# Mutating a minibinder against an Oscillospiraceae HPr protein

The surface this binder covers is mostly helical: a hydrophobic patch with basic side chains on one side and an acidic loop on the other. It belongs to an Oscillospiraceae protein annotated as PTS HPr component phosphorylation site. Nothing here is measured; all structures and effects on binding are predicted.

Target sequence, possibly one domain of the protein: MVTEYTAYKIRFTTVKEVQQFIRLANMVGYTIDLKQSHYCVNASSIVGIFALDLENEVIMFVPTEHEKNAEEMFAEFIIK

Starting binder: SERNRAILARFEAEWRAVEGGEASEETLRRYMPSILARIAYFLQNGLGDEEDDEIEEAAIELLLKFSKKLREVERRAQ

Predicted starting complex, target first:
Amino acid sequence: MVTEYTAYKIRFTTVKEVQQFIRLANMVGYTIDLKQSHYCVNASSIVGIFALDLENEVIMFVPTEHEKNAEEMFAEFIIK
Amino acid sequence: SERNRAILARFEAEWRAVEGGEASEETLRRYMPSILARIAYFLQNGLGDEEDDEIEEAAIELLLKFSKKLREVERRAQ
Repeated sequence: MVTEYTAYKIRFTTVKEVQQFIRLANMVGYTIDLKQSHYCVNASSIVGIFALDLENEVIMFVPTEHEKNAEEMFAEFIIK
Repeated sequence: SERNRAILARFEAEWRAVEGGEASEETLRRYMPSILARIAYFLQNGLGDEEDDEIEEAAIELLLKFSKKLREVERRAQ
């Protein structure tokens, strides 16, 4: 069956937030994809994440079945 | 750890050379992807202890600095 994804706008304001995001993305146990412009990278890939312009908005895609966990764990990064 | 601190110091020295303007922007554009890959590898394979938390944060800061510089250099090349 096709996995549905829920999209969140995220942004980072400090180096510590980037560090925390990376740790959380590798801890939660489900796949997170990040999109910005024409880039699409897996959030568990350090090389992938830093291909993005992290000073600007990134779209985070989470499997919909995990959206409540993602909203709790990534709350500080999600913008409306 | 002392080993991870020494590795970080080498990357910090590479940044100081870039910041000091010693290499042409064409040279930076060609060489910076490899620096980014080396720092990313260091983060993924060298750091697991709480004592390395500050080293990890510093390495992330370096990745942000290098990637921002590469984006600036790439923009000017267009």

The 78-residue minibinder lays helix 3 across target V15, V18, F50 and L54, while helix 2 meets target I46. Each step mutates the parent sequence, meaning the best design so far. Mutations come in pairs, so an outcome belongs to both together.

## Step 1: L to R at position 63, K to I at position 68

On helix 3, binder L63 rests against target F50, and binder K68 forms a salt bridge with target E55. Predicted binding is severely impaired in this variant, and no reliable pose emerges. Putting a charge against an aromatic ring while deleting a salt bridge probably mismatches both sites. The parent sequence stays.

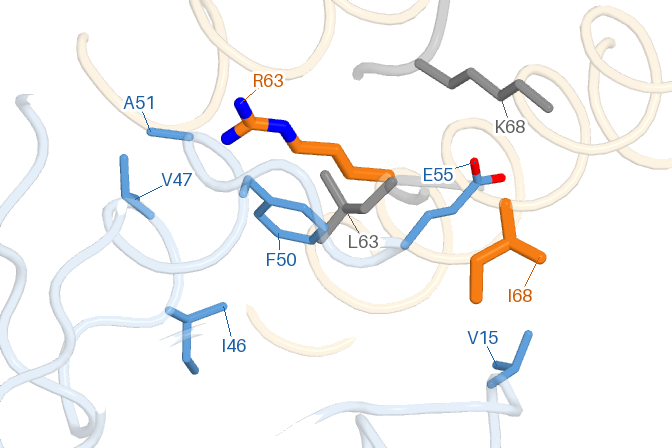
L to R at position 63 and K to I at position 68 near target F50 and E55, with old side chains gray, new ones orange and target residues blue. Dashes in these pictures mark polar contacts in a single prediction; the description keeps to bonds found in a majority of the models.

## Step 2: D to A at position 53, E to D at position 57

Binder D53 pairs with target K16 and R23 and hydrogen-bonds to Q19; binder E57 also pairs with K16. For modelled binding, the mutations are strongly detrimental. The binder has no convincing placement, perhaps because one carboxylate is gone and the other has less reach.

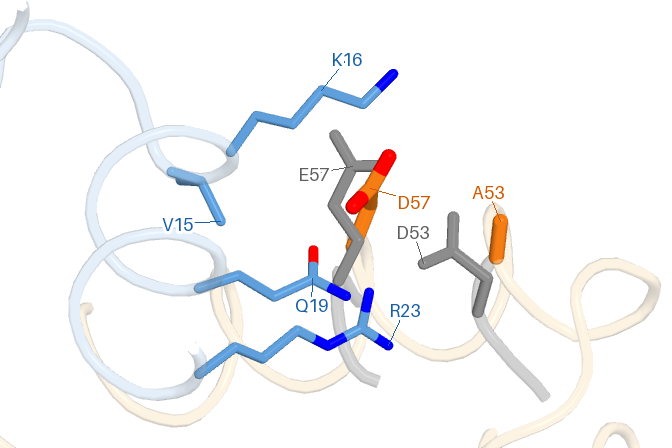
D to A at position 53 and E to D at position 57, with target K16, Q19 and R23.

## Step 3: Q to W at position 44, E to F at position 57

Aromatic rings replace binder Q44, which touches target I46, and binder E57, the partner of target K16. Set against the parent sequence, the variant is far inferior in predicted binding. Its pose is uncertain, so crowding by the rings is only a possible explanation.

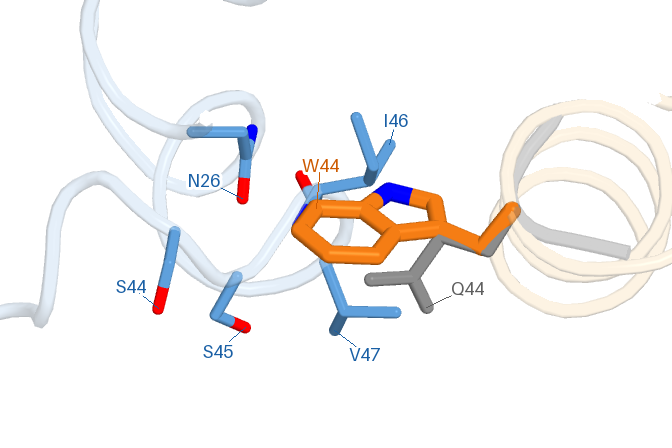
Q to W at position 44, overlaid on the parent pose near target N26, S44 and I46.

## Step 4: A to F at position 40, D to Y at position 53

The small binder A40 sits against target I46, while binder D53 engages target K16, Q19 and R23. This pair is computed to underperform the parent sequence by a wide margin, with no dependable pose. Phenylalanine may not fit, and tyrosine cannot replace the salt bridges.

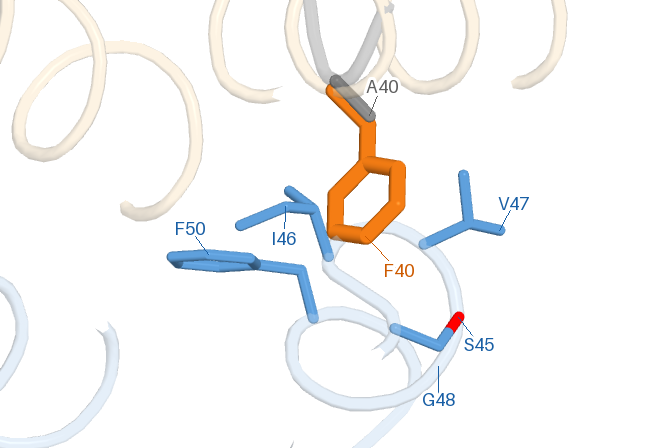
A to F at position 40, overlaid on the parent pose near target I46, V47 and F50.

## Step 5: E to Y at position 56, K to I at position 68

Binder E56 hydrogen-bonds to target Q19 and pairs with R23; binder K68 pairs with target E55. Binding is expected to deteriorate sharply. The new contacts cannot be assigned, but losing polar partners at both ends of the site is a plausible cause.

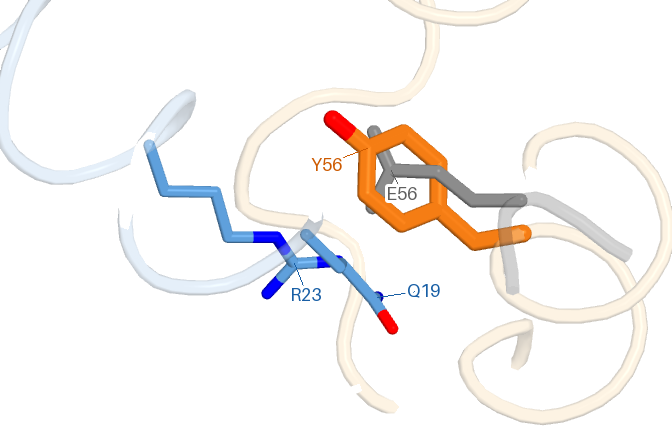
E to Y at position 56, with target Q19 and R23.

## Step 6: E to A at position 57, R to H at position 71

Binder E57 pairs with target K16. Binder R71 forms a salt bridge with target D53 and a hydrogen bond to the backbone of target L52. Introduced together, the mutations are a setback for predicted binding.

Binder A57 only grazes target V15, K16 and Q19. The histidine lies against target Y39, L52 and D53 and hydrogen-bonds to the backbone from A51 to D53. Binder S67 gains bonds to the target backbone too, and binder L64 reaches target V18. These additions apparently fail to repay the lost salt bridges, and the parent sequence stays.

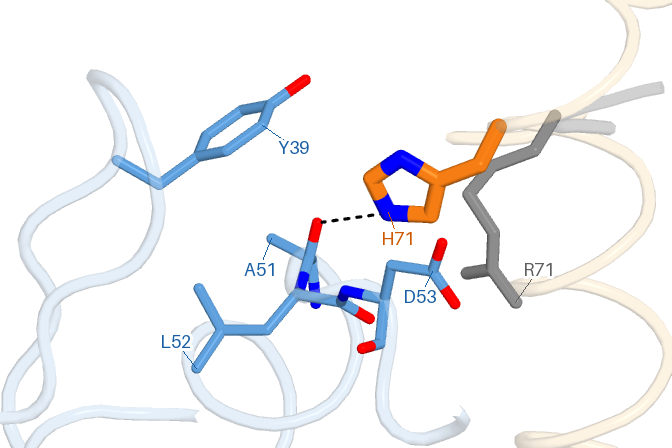
R to H at position 71, with target Y39, A51, L52 and D53.

## Step 7: E to T at position 56, R to F at position 71

Binder E56 contacts target Q19 and R23, and binder R71 holds the target loop at L52 and D53. In modelled binding, the variant is heavily impaired, and its placement is unresolved. Threonine may be too short to reach its partners, while phenylalanine offers the loop neither charge nor a side-chain hydrogen bond.

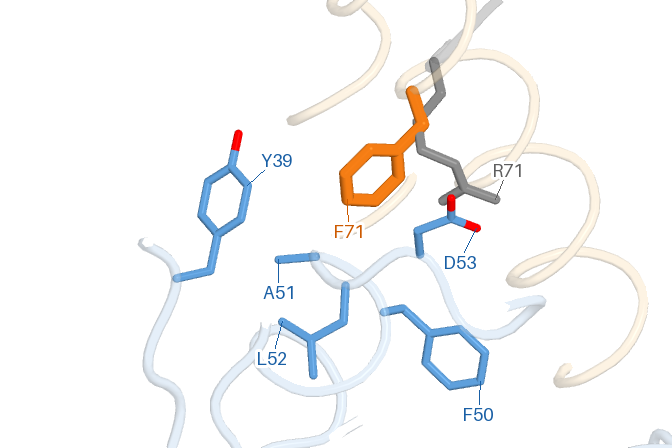
R to F at position 71, with target Y39, L52 and D53.

## Step 8: L to K at position 63, S to K at position 67

Lysines replace binder L63, which leans on target F50, and binder S67, which just brushes it. The pair is predicted to be highly detrimental to binding. No trustworthy pose results, probably because burying charges beside that ring costs them their contact with water.

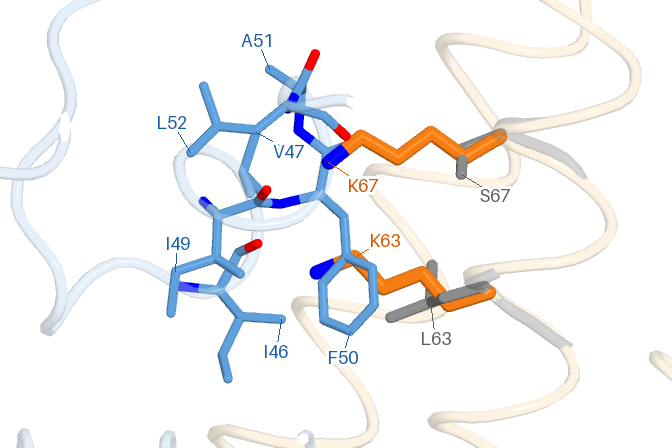
L to K at position 63 and S to K at position 67, overlaid on the parent pose around target F50.

## Step 9: Q to G at position 44, I to T at position 60

Binder Q44 touches target I46, and binder I60 nestles among target V15, V18, Q19 and F50. Compared with the parent sequence, computed binding is far inferior, without a clear pose. Threonine likely fills the hydrophobic site poorly, and glycine may loosen helix 2.

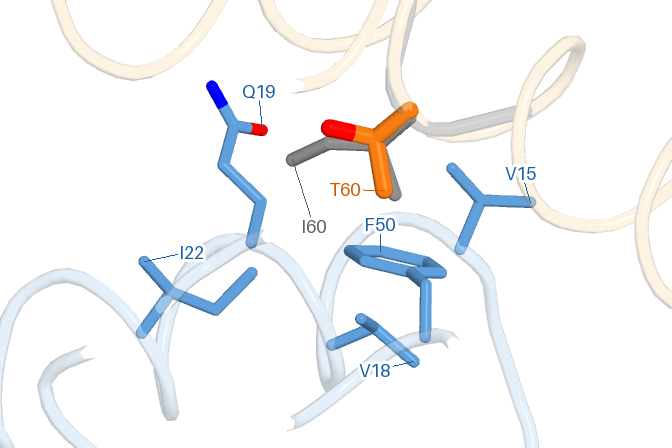
I to T at position 60, overlaid on the parent pose among target V15, V18, Q19 and F50.

## Step 10: A to I at position 40, R to H at position 71

Binder A40 meets target I46, and binder R71 pairs with target D53. The variant greatly underperforms the parent sequence in the prediction and cannot be placed reliably. The same histidine allows a pose in step 6, which hints that bulk at position 40 is a problem, though neither mutation is tested alone.

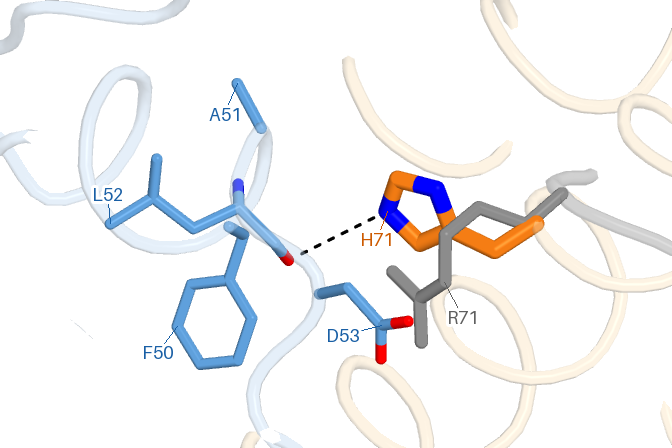
R to H at position 71, with target F50, A51, L52 and D53.

## Step 11: R to E at position 3, E to Q at position 56

Binder R3, on helix 1, has no lasting target contact; binder E56 bonds to target Q19 and pairs with R23. Binding is predicted to improve, and the variant becomes the parent sequence.

Binder Q56 hydrogen-bonds to both Q19 and R23 of the target, while E3 stays off the interface. Binder Q44 gains bonds to the backbone of target S44 and I46, and binder L47 meets target I22, although binder K68 loses its packing against target E55. Glutamine keeps glutamate's length, suggesting that reach and hydrogen bonding matter more here than charge. The charge reversal at position 3 may also contribute.

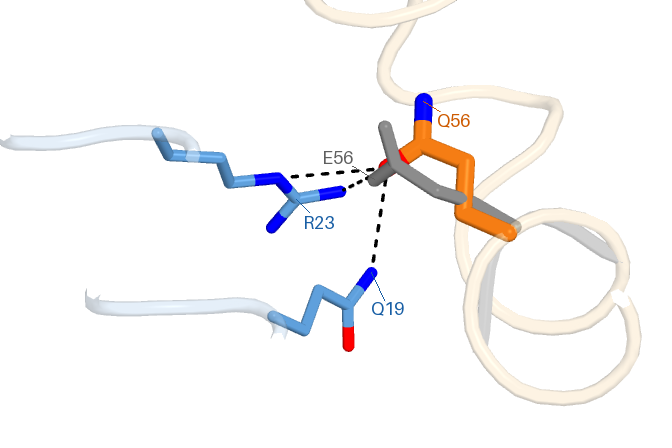
E to Q at position 56, with target Q19 and R23.

## Step 12: G to A at position 20, E to I at position 57

Binder G20 lies in helix 1, off the interface, while binder E57 lies against target K16 and forms a salt bridge with it. In this binder, the pair is an improvement for modelled binding and is carried forward.

Binder I57 packs against target V15, K16 and Q19, and A20 makes no stable contact. Lysine and glutamine have nonpolar stems, and covering these along with the valine may outweigh an exposed salt bridge. The alanine of step 6 hardly reaches them. Replacing glycine may also steady helix 1.

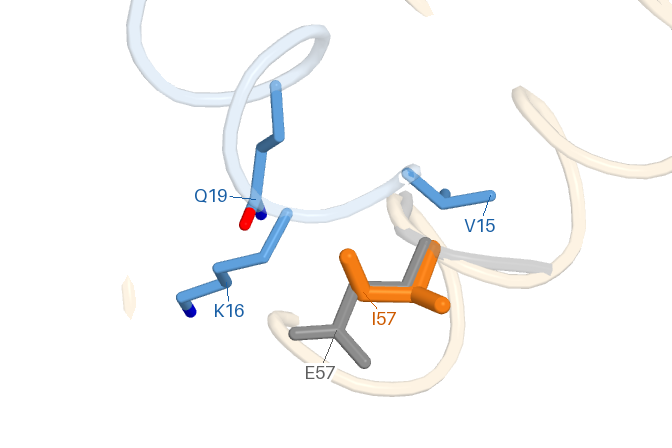
E to I at position 57, with target V15, K16 and Q19.

## Step 13: Y to R at position 31, G to L at position 46

Binder Y31 and G46 belong to helix 2, and neither consistently touches the target. Predicted binding is improved, making this variant the parent sequence.

The new side chains also stay off the target. Binder Q44 and S67 lose bonds to the backbone of target S44 and F50 respectively, and binder L47 leaves target N26. The contacts do not explain the gain; a more stable helix 2 is one possibility.

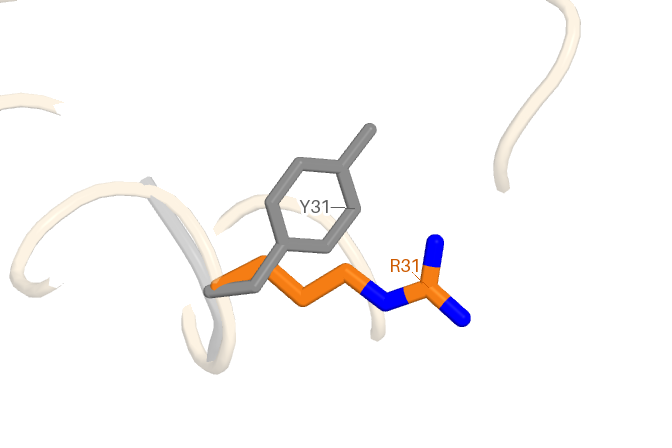
Y to R at position 31, with no target residue close enough to draw.

## Step 14: L to R at position 43, L to V at position 64

Binder L43 covers target I46, and binder L64 lies against target F50 and L54. For computed binding, the mutations are very detrimental, leaving no credible pose. Arginine brings charge to a nonpolar contact, and the shorter valine probably leaves a gap.

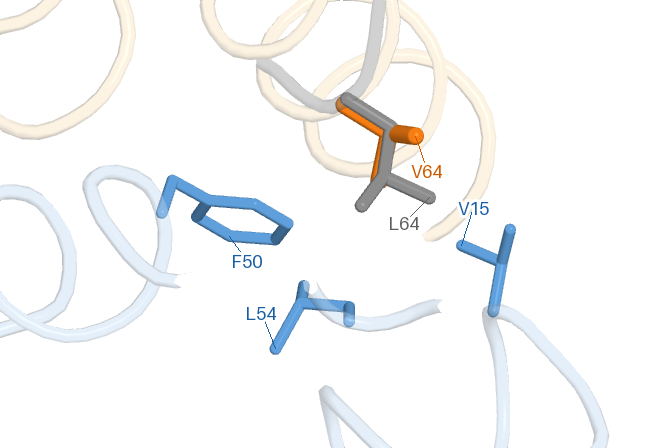
L to V at position 64, with target V15, F50 and L54.

## Step 15: G to S at position 21, A to E at position 37

Binder G21 sits in a loop off the interface, and binder A37 skims target V47. Set against the parent sequence, predicted binding is about the same. Binder E37 now rests on V47, and binder S67 regains its bond to the target F50 backbone, but these contacts seem to add little. Neither mutation is kept.

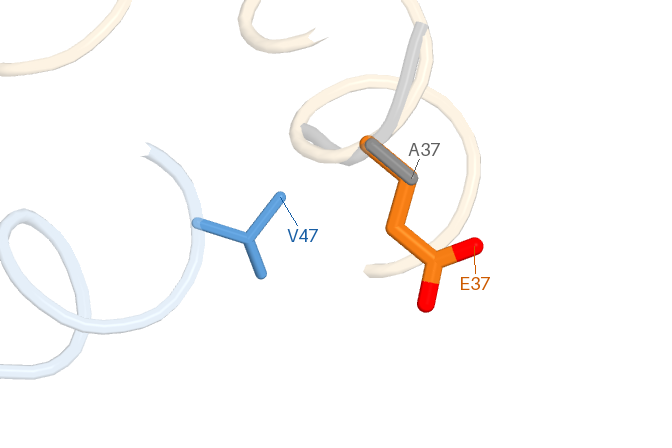
A to E at position 37, with target V47.

## Step 16: L to E at position 63, L to V at position 64

Both binder leucines press against target F50, and L64 also reaches target L54. The pair is predicted to fall far short of the parent sequence, and the pose is undetermined. An acid beside a shortened neighbor likely spoils the hydrophobic cover over the ring.

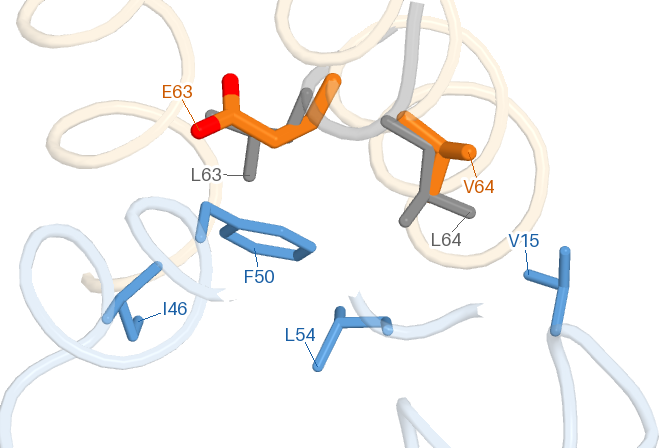
L to E at position 63 and L to V at position 64, with target F50 and L54.

## Step 17: M to I at position 32, F to L at position 66

Binder M32 on helix 2 and F66 on helix 3 make no persistent target contact. Binding is expected to remain essentially unchanged. The replacements make none either, and presumably preserve the binder's own hydrophobic packing. The parent sequence stays.

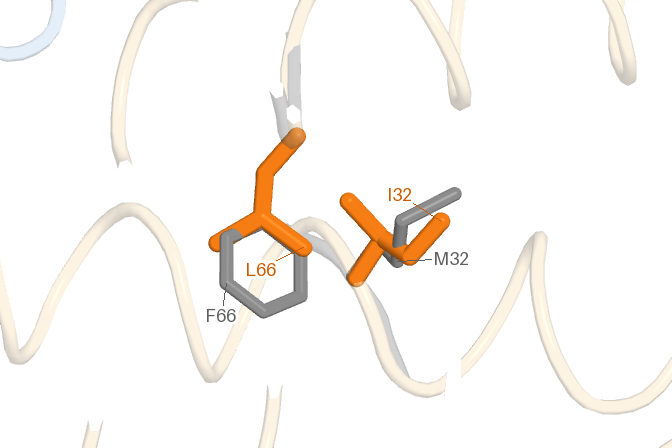
M to I at position 32 and F to L at position 66, with no target residue in drawing range.

## Step 18: E to Q at position 19, E to G at position 22

Binder E19 in helix 1 and E22 in the following loop lie outside the interface. Introduced here, the mutations are roughly neutral for predicted binding and are not kept. Binder S67 regains its bond to the target F50 backbone, but neither new residue engages the target, which may explain the lack of effect.

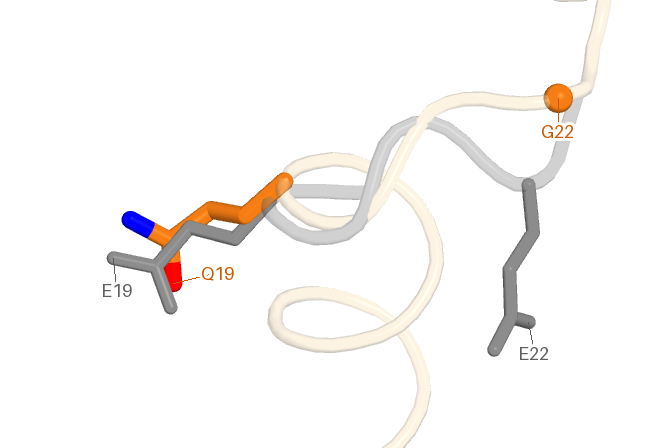
E to Q at position 19 and E to G at position 22, with no target residue near enough to show.

## Step 19: L to S at position 43, L to Q at position 63

Binder L43 and L63 cover target I46 and F50 respectively. Modelled binding is badly impaired, and the parent sequence stays.

Both replacements still touch the same partners, but polar groups probably gain much less from those surfaces. Binder D53 also loses its salt bridge to target K16 and trades its hydrogen bond to Q19 for a backbone one, while binder Q56 loses its bond to target R23.

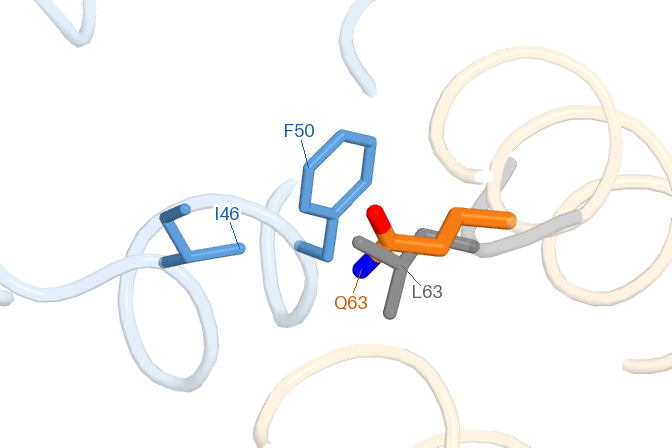
L to Q at position 63, with target I46 and F50.

## The resulting design

The best design is the variant from step 13: SEENRAILARFEAEWRAVEAGEASEETLRRRMPSILARIAYFLQNLLGDEEDDEIQIAAIELLLKFSKKLREVERRAQ

It carries R to E at position 3, G to A at position 20, Y to R at position 31, G to L at position 46, E to Q at position 56 and E to I at position 57. Its predicted binding is far better than that of the starting binder, and its interface is modelled with confidence.

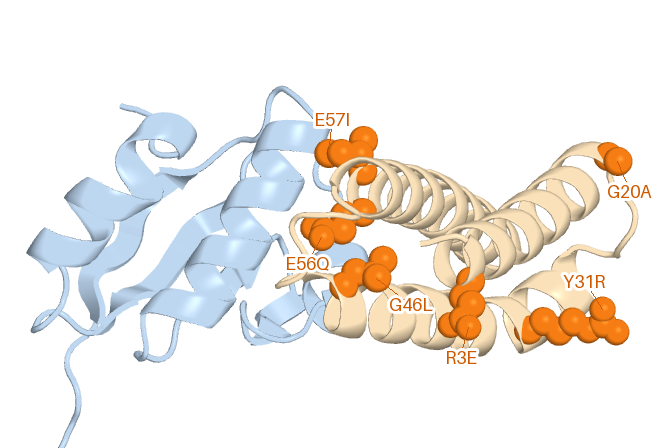
The final complex, with the target pale blue, the binder pale orange and side chains that differ from the start as orange spheres.

## What this target wants from a binder

The predictions favor an aliphatic center: binder I60, L63 and L64 around target F50, with L43, L47 and a small A40 against target I46. Every variant with a polar or charged residue at binder position 43, 60 or 63 fares far worse, as do those with more bulk at 40 or valine at 64, though each also carries a second mutation.

At the edges, they favor matched polar partners: binder D53 for target K16 and R23, binder K68 for target E55, and binder R71 for target D53. Yet some salt bridges appear dispensable. The favored design has a hydrogen-bonding glutamine at position 56 and an isoleucine at 57 that covers target V15, K16 and Q19. Replacing helical glycines off the interface may help as well.

The predictions argue against large aromatics at binder positions 40, 44, 53, 56 and 57, against stripping the charges that face the acidic loop, and above all against polar or charged replacements for the aliphatic residues covering target I46 and F50.